Student: The target is the ABC transporter glutamine-binding protein GlnH from Herbaspirillum.

Target sequence: MISWRLRKICMGTALLASVLGFSAAAHADRLADIKARGSLVCATLANNEPLGFPDPQSGQVAGFDVDMCAAIARELGVKMEQKSVTVEGRIPALMQGQVDLVSAALGYTRERARQIDFTASHYQNPIKLIVQSDSGFNLMSDLADKRISANRNSTPEQATRRLLPKATLVTFTDTPAAFLALAQGKVEALALSMPSGIRFVNESAGRFRFVEGALAWEPTALGVKKGESGLLAAVDHALATLEQAGEIDALWAKWFGPKTKFNIPRDKKLTPIATFR

Starting minibinder: MSKKKDFDGYFDNLEELQKYLKKMAKKGNQIAKDLLPIVSEMLKEDPSSEAEKFNKIFDILDKYKNSKDYKDLFG

In silico complex, binder last:
């Protein structure tokens, strides 16, 4: 008669093998699923012009992030399917398998890289100083001992403290208050990421300007569910192909170029994500 | 609630600024009356429309920058 303990061990072993086999199959091949389905499901924002926002004519979400995903889908030989997510919903949507790719203003951080995989960075956001146009401040070093506004506990605050350690940081809990402090002349500069500040500068009727140079560069990349190495490699290859063909620059020019109200150059080209580890 | 940074118009956020503008508008400050609807709208709307509203604020500030009301409001 087999002991009760031996039956439990045998049942436990069979269960563990089944769980391991199922887990391996669950992680195996999202790229194959995409090709069989004939579509790439991309998460984008829907309220972040010019990256992802409603097209006034069609009502469909359009923008740089949508066009990037459409270009990648074409390189994969599949159709693009857009799915709108919130900023907070980007990473959960990947982890839960609700989308294949996140093309949604996703900044690389080491903490986020513990949860998802990132592609190569297809652009980097400069952290910039903004000054009044009629000020004498032409170089970042001119502000080395001045008052600089920033959002409290933000990457612009951190970058300013590191690069301009003698500056006096005046911090605010929202961007509008930080910018108003500059407008009133209560600080000499505002530190903020280019996408957050560019419309204020370009629509200021010449009242404000960026100082040349960047306090830091924040890499933006596409997100892939962690462990999908086949999909990650395929998207990285698609990005490299698009970059070599000049298509990423063309899409950038369409949405951010000199003929737009944004007028931002793409200074940093496609860069391996390992560069930012 | 501390306003120790001052009456220089220096507030942590737009919500605190709005409260101050309500007080000063009630006291008859014309800049506060003009700014209050714009600041109130910024508190309710998507950040993507903020640049247009800032231009309206800049026009108001430029119009009154040498006035007594400007000094009373911002120091």
């Amino acid at each position: 008669m087999i002991s009760w303990r031996l039956r439990k061990i045998c049942m436990g072993t069979a269960l563990l093998a089944s769980v391991l086999g199922f887990s391996a199959a669950a992680h195996a091949d999202r790229l194959a699923d995409i090709k069989a389905r004939g579509s790439l499901v991309c998460a984008t924002l829907a309220n972040n012009e010019p990256l992802g926002f409603p097209d006034p004519q069609s009502g469909q979400v359009a923008g740089f992030d949508v066009d990037m995903c459409a270009a990648i889908a074409r390189e994969l030989g599949v159709k693009m399917e857009q799915k709108s997510v919130t900023v907070e919903g980007r990473i959960p949507a990947l982890m839960q398998g609700q989308v294949d790719l996140v093309s949604a203003a996703l900044g690389y951080t080491r903490e986020r890289a513990r949860q998802i995989d990132f592609t190569a960075s297809h652009y980097q956001n400069p952290i910039k100083l903004i000054v009044q146009s009629d000020s004498g401040f032409n170089l970042m070093s001119d502000l080395a001992d001045k008052r600089i506004s920033a959002n409290r506990n933000s990457t612009p605050e951190q970058a300013t403290r590191r690069l301009l350690p003698k500056a006096t940081l005046v911090t605010f809990t929202d961007t509008p208050a930080a910018f108003l402090a500059l407008a009133q002349g209560k600080v000499e500069a505002l530190a903020l990421s280019m996408p957050s500040g560019i419309r204020f500068v370009n629509e200021s009727a010449g009242r404000f300007r960026f100082v040349e140079g960047a306090l830091a560069w924040e890499p933006t990349a596409l997100g892939v569910k962690k462990g999908e190495s086949g999909l990650l490699a395929a998207v990285d290859h698609a990005l490299a192909t698009l970059e070599q063909a000049g298509e990423i620059d063309a899409l950038w020019a369409k949405w951010f170029g000199p003929k737009t109200k944004f007028n931002i150059p793409r200074d940093k080209k496609l860069t391996p994500i390992a560069t930012f580890r | 609630m501390s306003k120790k940074k001052d009456f220089d118009g220096y507030f942590d956020n737009l919500e605190e600024l709005q409260k101050y503008l309500k007080k000063m508008a009630k006291k008859g400050n014309q800049i506060a009356k003009d700014l209050l609807p714009i600041v109130s709208e910024m508190l309710k709307e998507d950040p993507s429309s903020e640049a247009e509203k800032f231009n309206k604020i800049f026009d108001i500030l430029d119009k009154y920058k040498n006035s007594k009301d400007y000094k009373d409001l911002f120091g």

Tutor: All structures and binding effects here are computed predictions, not laboratory measurements.

Student: Would N55Y make the binder better?

Tutor: Probably not; predicted binding looks unchanged. N55, in the binder's third helix, hydrogen-bonds to the backbone of target E203. Tyrosine keeps that bond, adds backbone bonds to target F200 and S204, and rests against E203 and S204. However, binder D62 loses its salt bridge to target R207, which may cancel the gain. N55 stays.

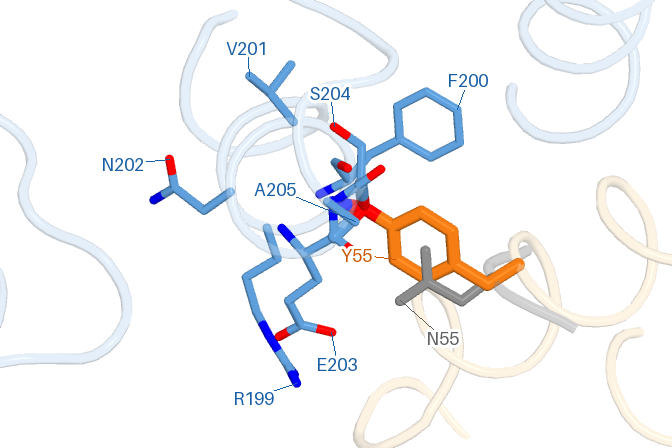
N55Y beside target residues R199 to A205, with the old side chain gray, the new one orange and the target blue. Here and below, any dashes link polar atoms that lie close in one sampled model; the text follows the consensus of the predictions, so the two can differ.

Student: Would L17F+E50H count as affinity maturation?

Tutor: Yes, predicted affinity rises, and this becomes the current lead. In the binder's first helix, L17 only grazes target L180, while the larger phenylalanine sits against it. In the third helix, histidine keeps glutamate's contact with target F200 and adds P176. Both rings plausibly cover this nonpolar patch better, though neither can be credited alone. Binder D8 gives up a backbone hydrogen bond to target K186.

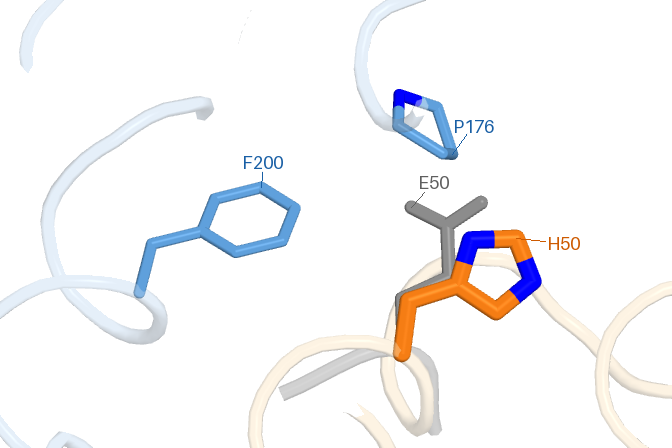
E50H with target P176 and F200.

Student: What is the net effect of D62P on the current lead?

Tutor: A predicted loss in binding. D62, in the binder's third helix, forms a salt bridge with target R207, whereas proline makes no lasting contact. The bridge also disappeared with N55Y at no net cost, so proline's tendency to disrupt helices may contribute. D62 stays.

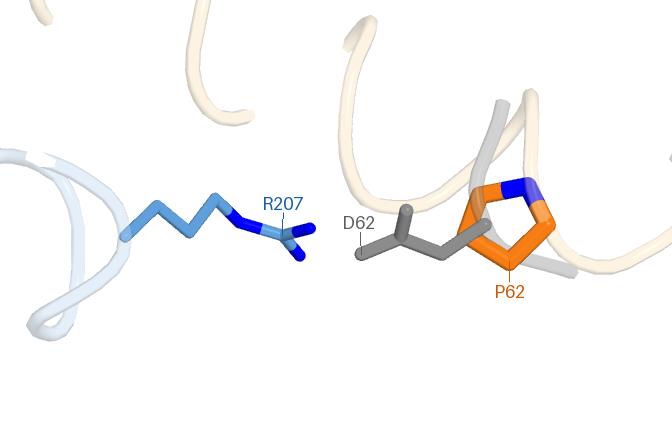
D62P with target R207.

Student: Does Y10R outperform the current lead?

Tutor: No, they are predicted to bind about equally, so Y10 stays. This binder loop tyrosine lies against target V170, F172, A181 and K186, and hydrogen-bonds to K186's backbone. Arginine makes no stable contact, but binder F7 takes over V170, F172 and K186. That substitute ring probably makes up the difference.

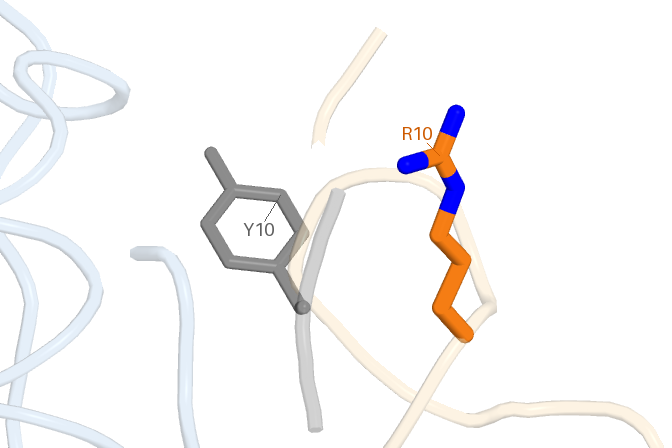
Y10R, with the old binder overlaid on the new pose and no target residue near enough to draw.

Student: Would G9Y+D46T improve the binder?

Tutor: Probably not; predicted binding looks far worse, and both changes are dropped. Both sit in binder loops, where G9 skims target Q184 and K186 and D46 has no consistent contact. The variant has no reliable bound arrangement, so its contacts are unknown. Tyrosine might crowd glycine's spot, but this round cannot separate the two changes.

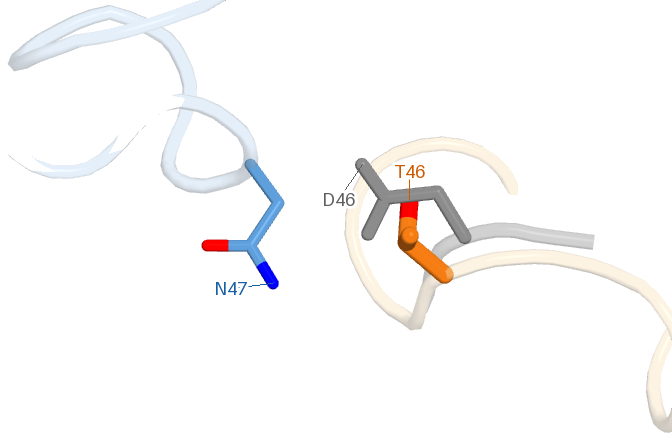
D46T near target N47, with the variant overlaid on the earlier design's pose.

Student: Is F54Y an affinity-maturing change?

Tutor: No, it erodes predicted affinity, so F54 stays. From the binder's third helix, phenylalanine contacts target P176, F179, L180 and F200. Tyrosine keeps all but L180. Binder F58 also gains target S204, while binder A51 loses target R199. My inference is that the added hydroxyl brings unwelcome bulk and polarity into a greasy site.

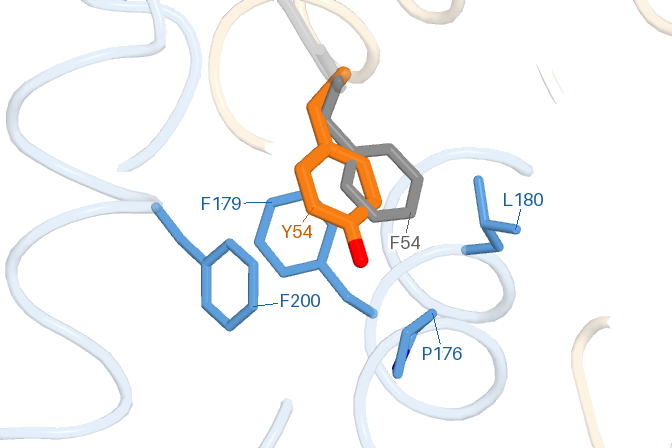
F54Y among target P176, F179, L180 and F200.

Student: What does F58E do to binding overall?

Tutor: It brings a large predicted loss and is discarded. F58, in the binder's third helix, nestles among target F179, A183, R207 and F208. With glutamate, no placement is convincing. Although R207 offers an opposite charge, the site is mostly hydrophobic, and swapping a ring for a carboxylate there is probably costly.

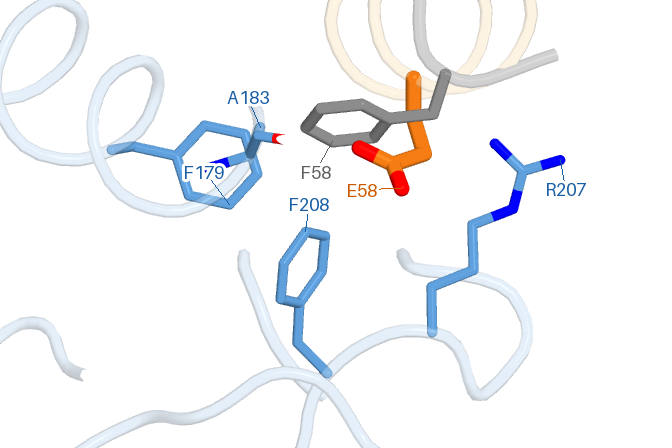
F58E among target F179, A183, R207 and F208.

Student: Does F11W bind better than the current lead?

Tutor: No, it is predicted to underperform badly, so F11 remains. This binder loop residue only brushes target F172 and A177, yet tryptophan leaves the docking uncertain. Such light contacts don't explain the drop. The larger ring may crowd the interface or disturb the loop's shape.

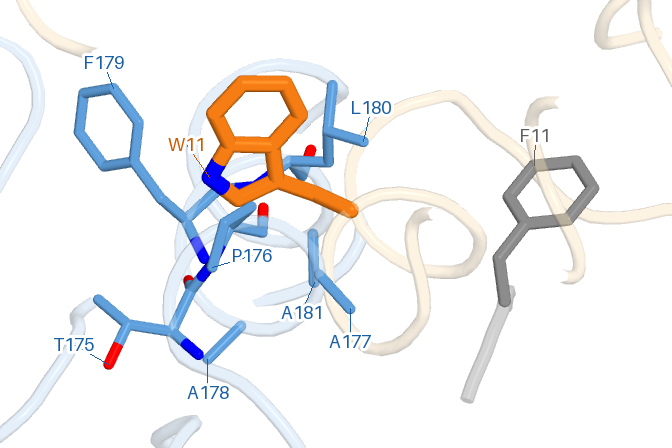
F11W beside target T175 to A181, with the variant overlaid on the earlier design's pose.

Student: Would G9Q make the binder better?

Tutor: Probably not; the prediction is far worse, and G9 stays. Its faint contacts with target Q184 and K186 give way to no dependable binding position. With tyrosine, a second change clouded the result, but here replacing glycine is enough. The loop may need glycine's unusual backbone angles, or simply lack room for these side chains.

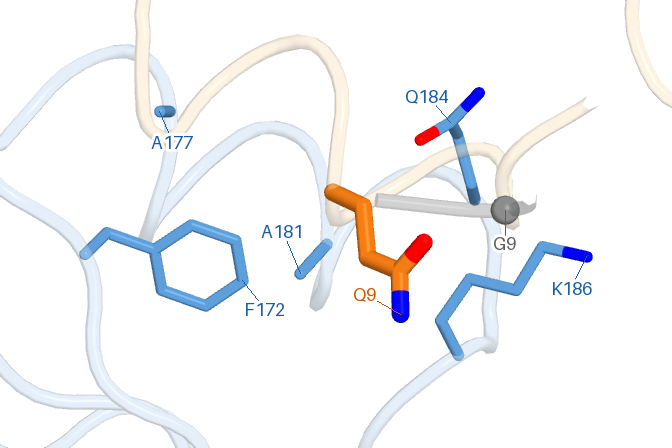
G9Q near target F172, A177, A181, Q184 and K186, with the variant overlaid on the earlier design's pose.

Student: Would D12G mature the affinity?

Tutor: No, predicted affinity falls sharply, so D12 is kept. This binder loop residue forms a salt bridge with target R152 and sits against target T173, with hydrogen bonds that include a backbone-to-backbone pairing. The glycine variant yields no trustworthy complex. Glycine removes the charge and probably loosens the backbone that makes this pairing.

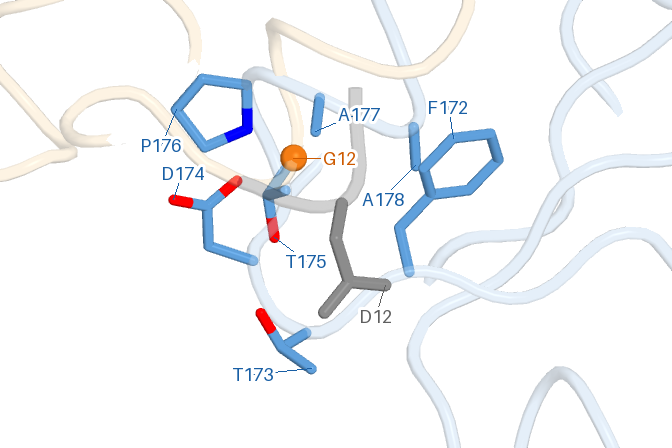
D12G beside target F172 to A178, with the variant overlaid on the earlier design's pose.

Student: What is the net effect of A51K?

Tutor: A large predicted loss, so A51 stays. This alanine, in the binder's third helix, tucks against target R199, F200 and E203. With lysine, the binder cannot be placed with confidence. Lysine could in principle pair with E203, but it is probably too long for this spot and may be repelled by R199.

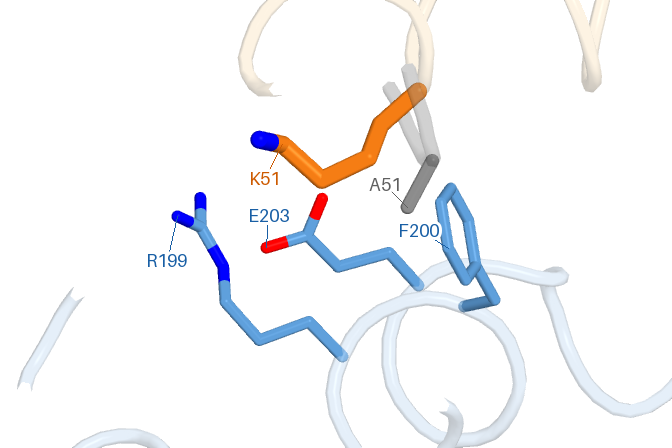
A51K with target R199, F200 and E203.

Student: Does A51P+F74L outperform the current lead?

Tutor: No, it is predicted to underperform, and neither change is kept. Proline retains alanine's contacts with target R199, F200 and E203. In the binder's fourth helix, leucine keeps F74's contact with target Q184 and adds a backbone hydrogen bond to target K186. Elsewhere, binder P47 reaches target P176, but binder S48 loses its backbone bond to R199, and binder E52 approaches the like-charged E203. Proline may shift the third helix, though either change could be responsible.

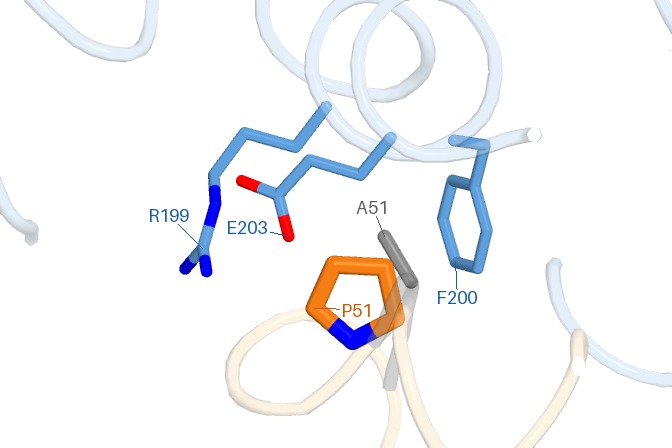
A51P with target R199, F200 and E203.

Student: Would Y10L improve the binder?

Tutor: Probably not; predicted binding looks worse, so Y10 stays. Leucine still touches target F172 and K186, but loses V170, A181 and the hydrogen bond to K186's backbone. Unlike with arginine, binder F7 gains no contacts to compensate. Together, these rounds suggest that the patch favors an aromatic ring, whichever position supplies it.

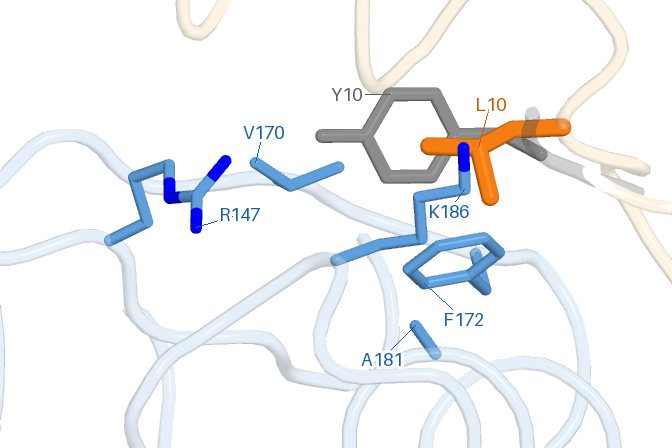
Y10L with target R147, V170, F172, A181 and K186.

Student: Would N13S be considered affinity-maturing?

Tutor: Yes, predicted affinity improves, making this the current lead. In the binder's loop, N13 hydrogen-bonds to target T173 and leans on D174, while serine only lightly touches T173, D174 and A177. The contacts don't explain the gain. Serine often caps the start of a helix, so it might steady the one beginning at binder L14.

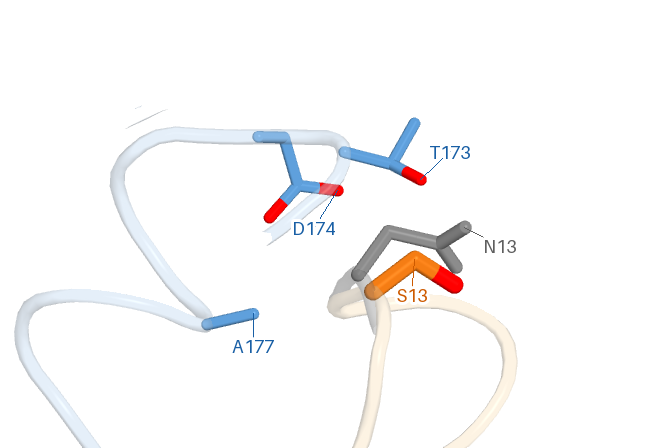
N13S with target T173, D174 and A177.

Student: What is the net effect of F54M?

Tutor: A predicted gain in binding, so it becomes the current lead. Methionine keeps target P176 and F200 but lets go of F179 and L180. Meanwhile, binder F11 settles onto L180 and binder M42 onto P176. Tyrosine also lost L180, so that contact alone cannot decide the outcome. A flexible, nonpolar chain probably lets its neighbors close in where a rigid ring does not.

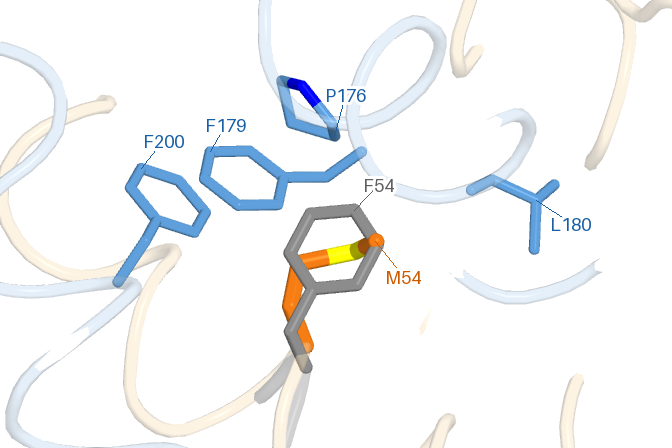
F54M among target P176, F179, L180 and F200.

Student: Which design is best overall?

Tutor: The one carrying N13S+L17F+E50H+F54M, which is predicted to bind far better than the start, with a confidently modelled interface.

Final sequence: MSKKKDFDGYFDSLEEFQKYLKKMAKKGNQIAKDLLPIVSEMLKEDPSSHAEKMNKIFDILDKYKNSKDYKDLFG

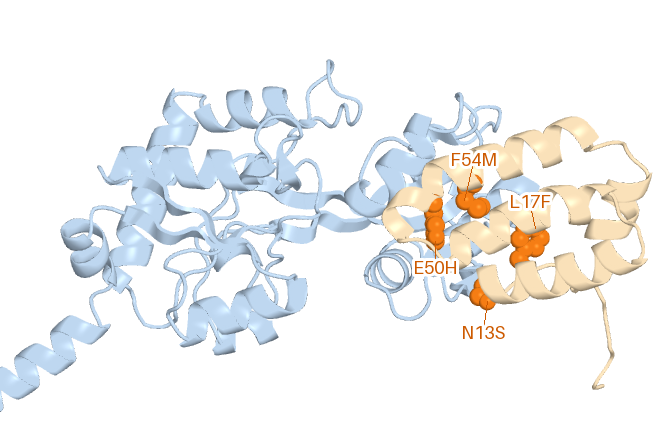
The final complex, with the target pale blue, the binder pale orange and the changed side chains as orange spheres.

Student: What does this target want from a binder?

Tutor: The predictions favor close coverage of the target's hydrophobic surface at P176, F179, L180, F200 and F208. On the binder, that means phenylalanine at 58, flexible methionine at 54, and F17 with H50, which were only assessed together. The target's V170, F172 and K186 patch favors an aromatic ring, normally binder Y10.

Around that surface, the predictions favor binder D12 pairing with target R152 and T173, and binder D59 and D62 facing target R207. Small residues suit binder positions 9, 13 and 51: glycine, serine and alanine, respectively.

They disfavor replacing binder G9 or D12, enlarging F11, putting leucine at 10, adding a hydroxyl at 54, placing charge at 51 or 58, and introducing proline into the third helix. Extra contacts alone, as with N55Y, need not improve predicted binding.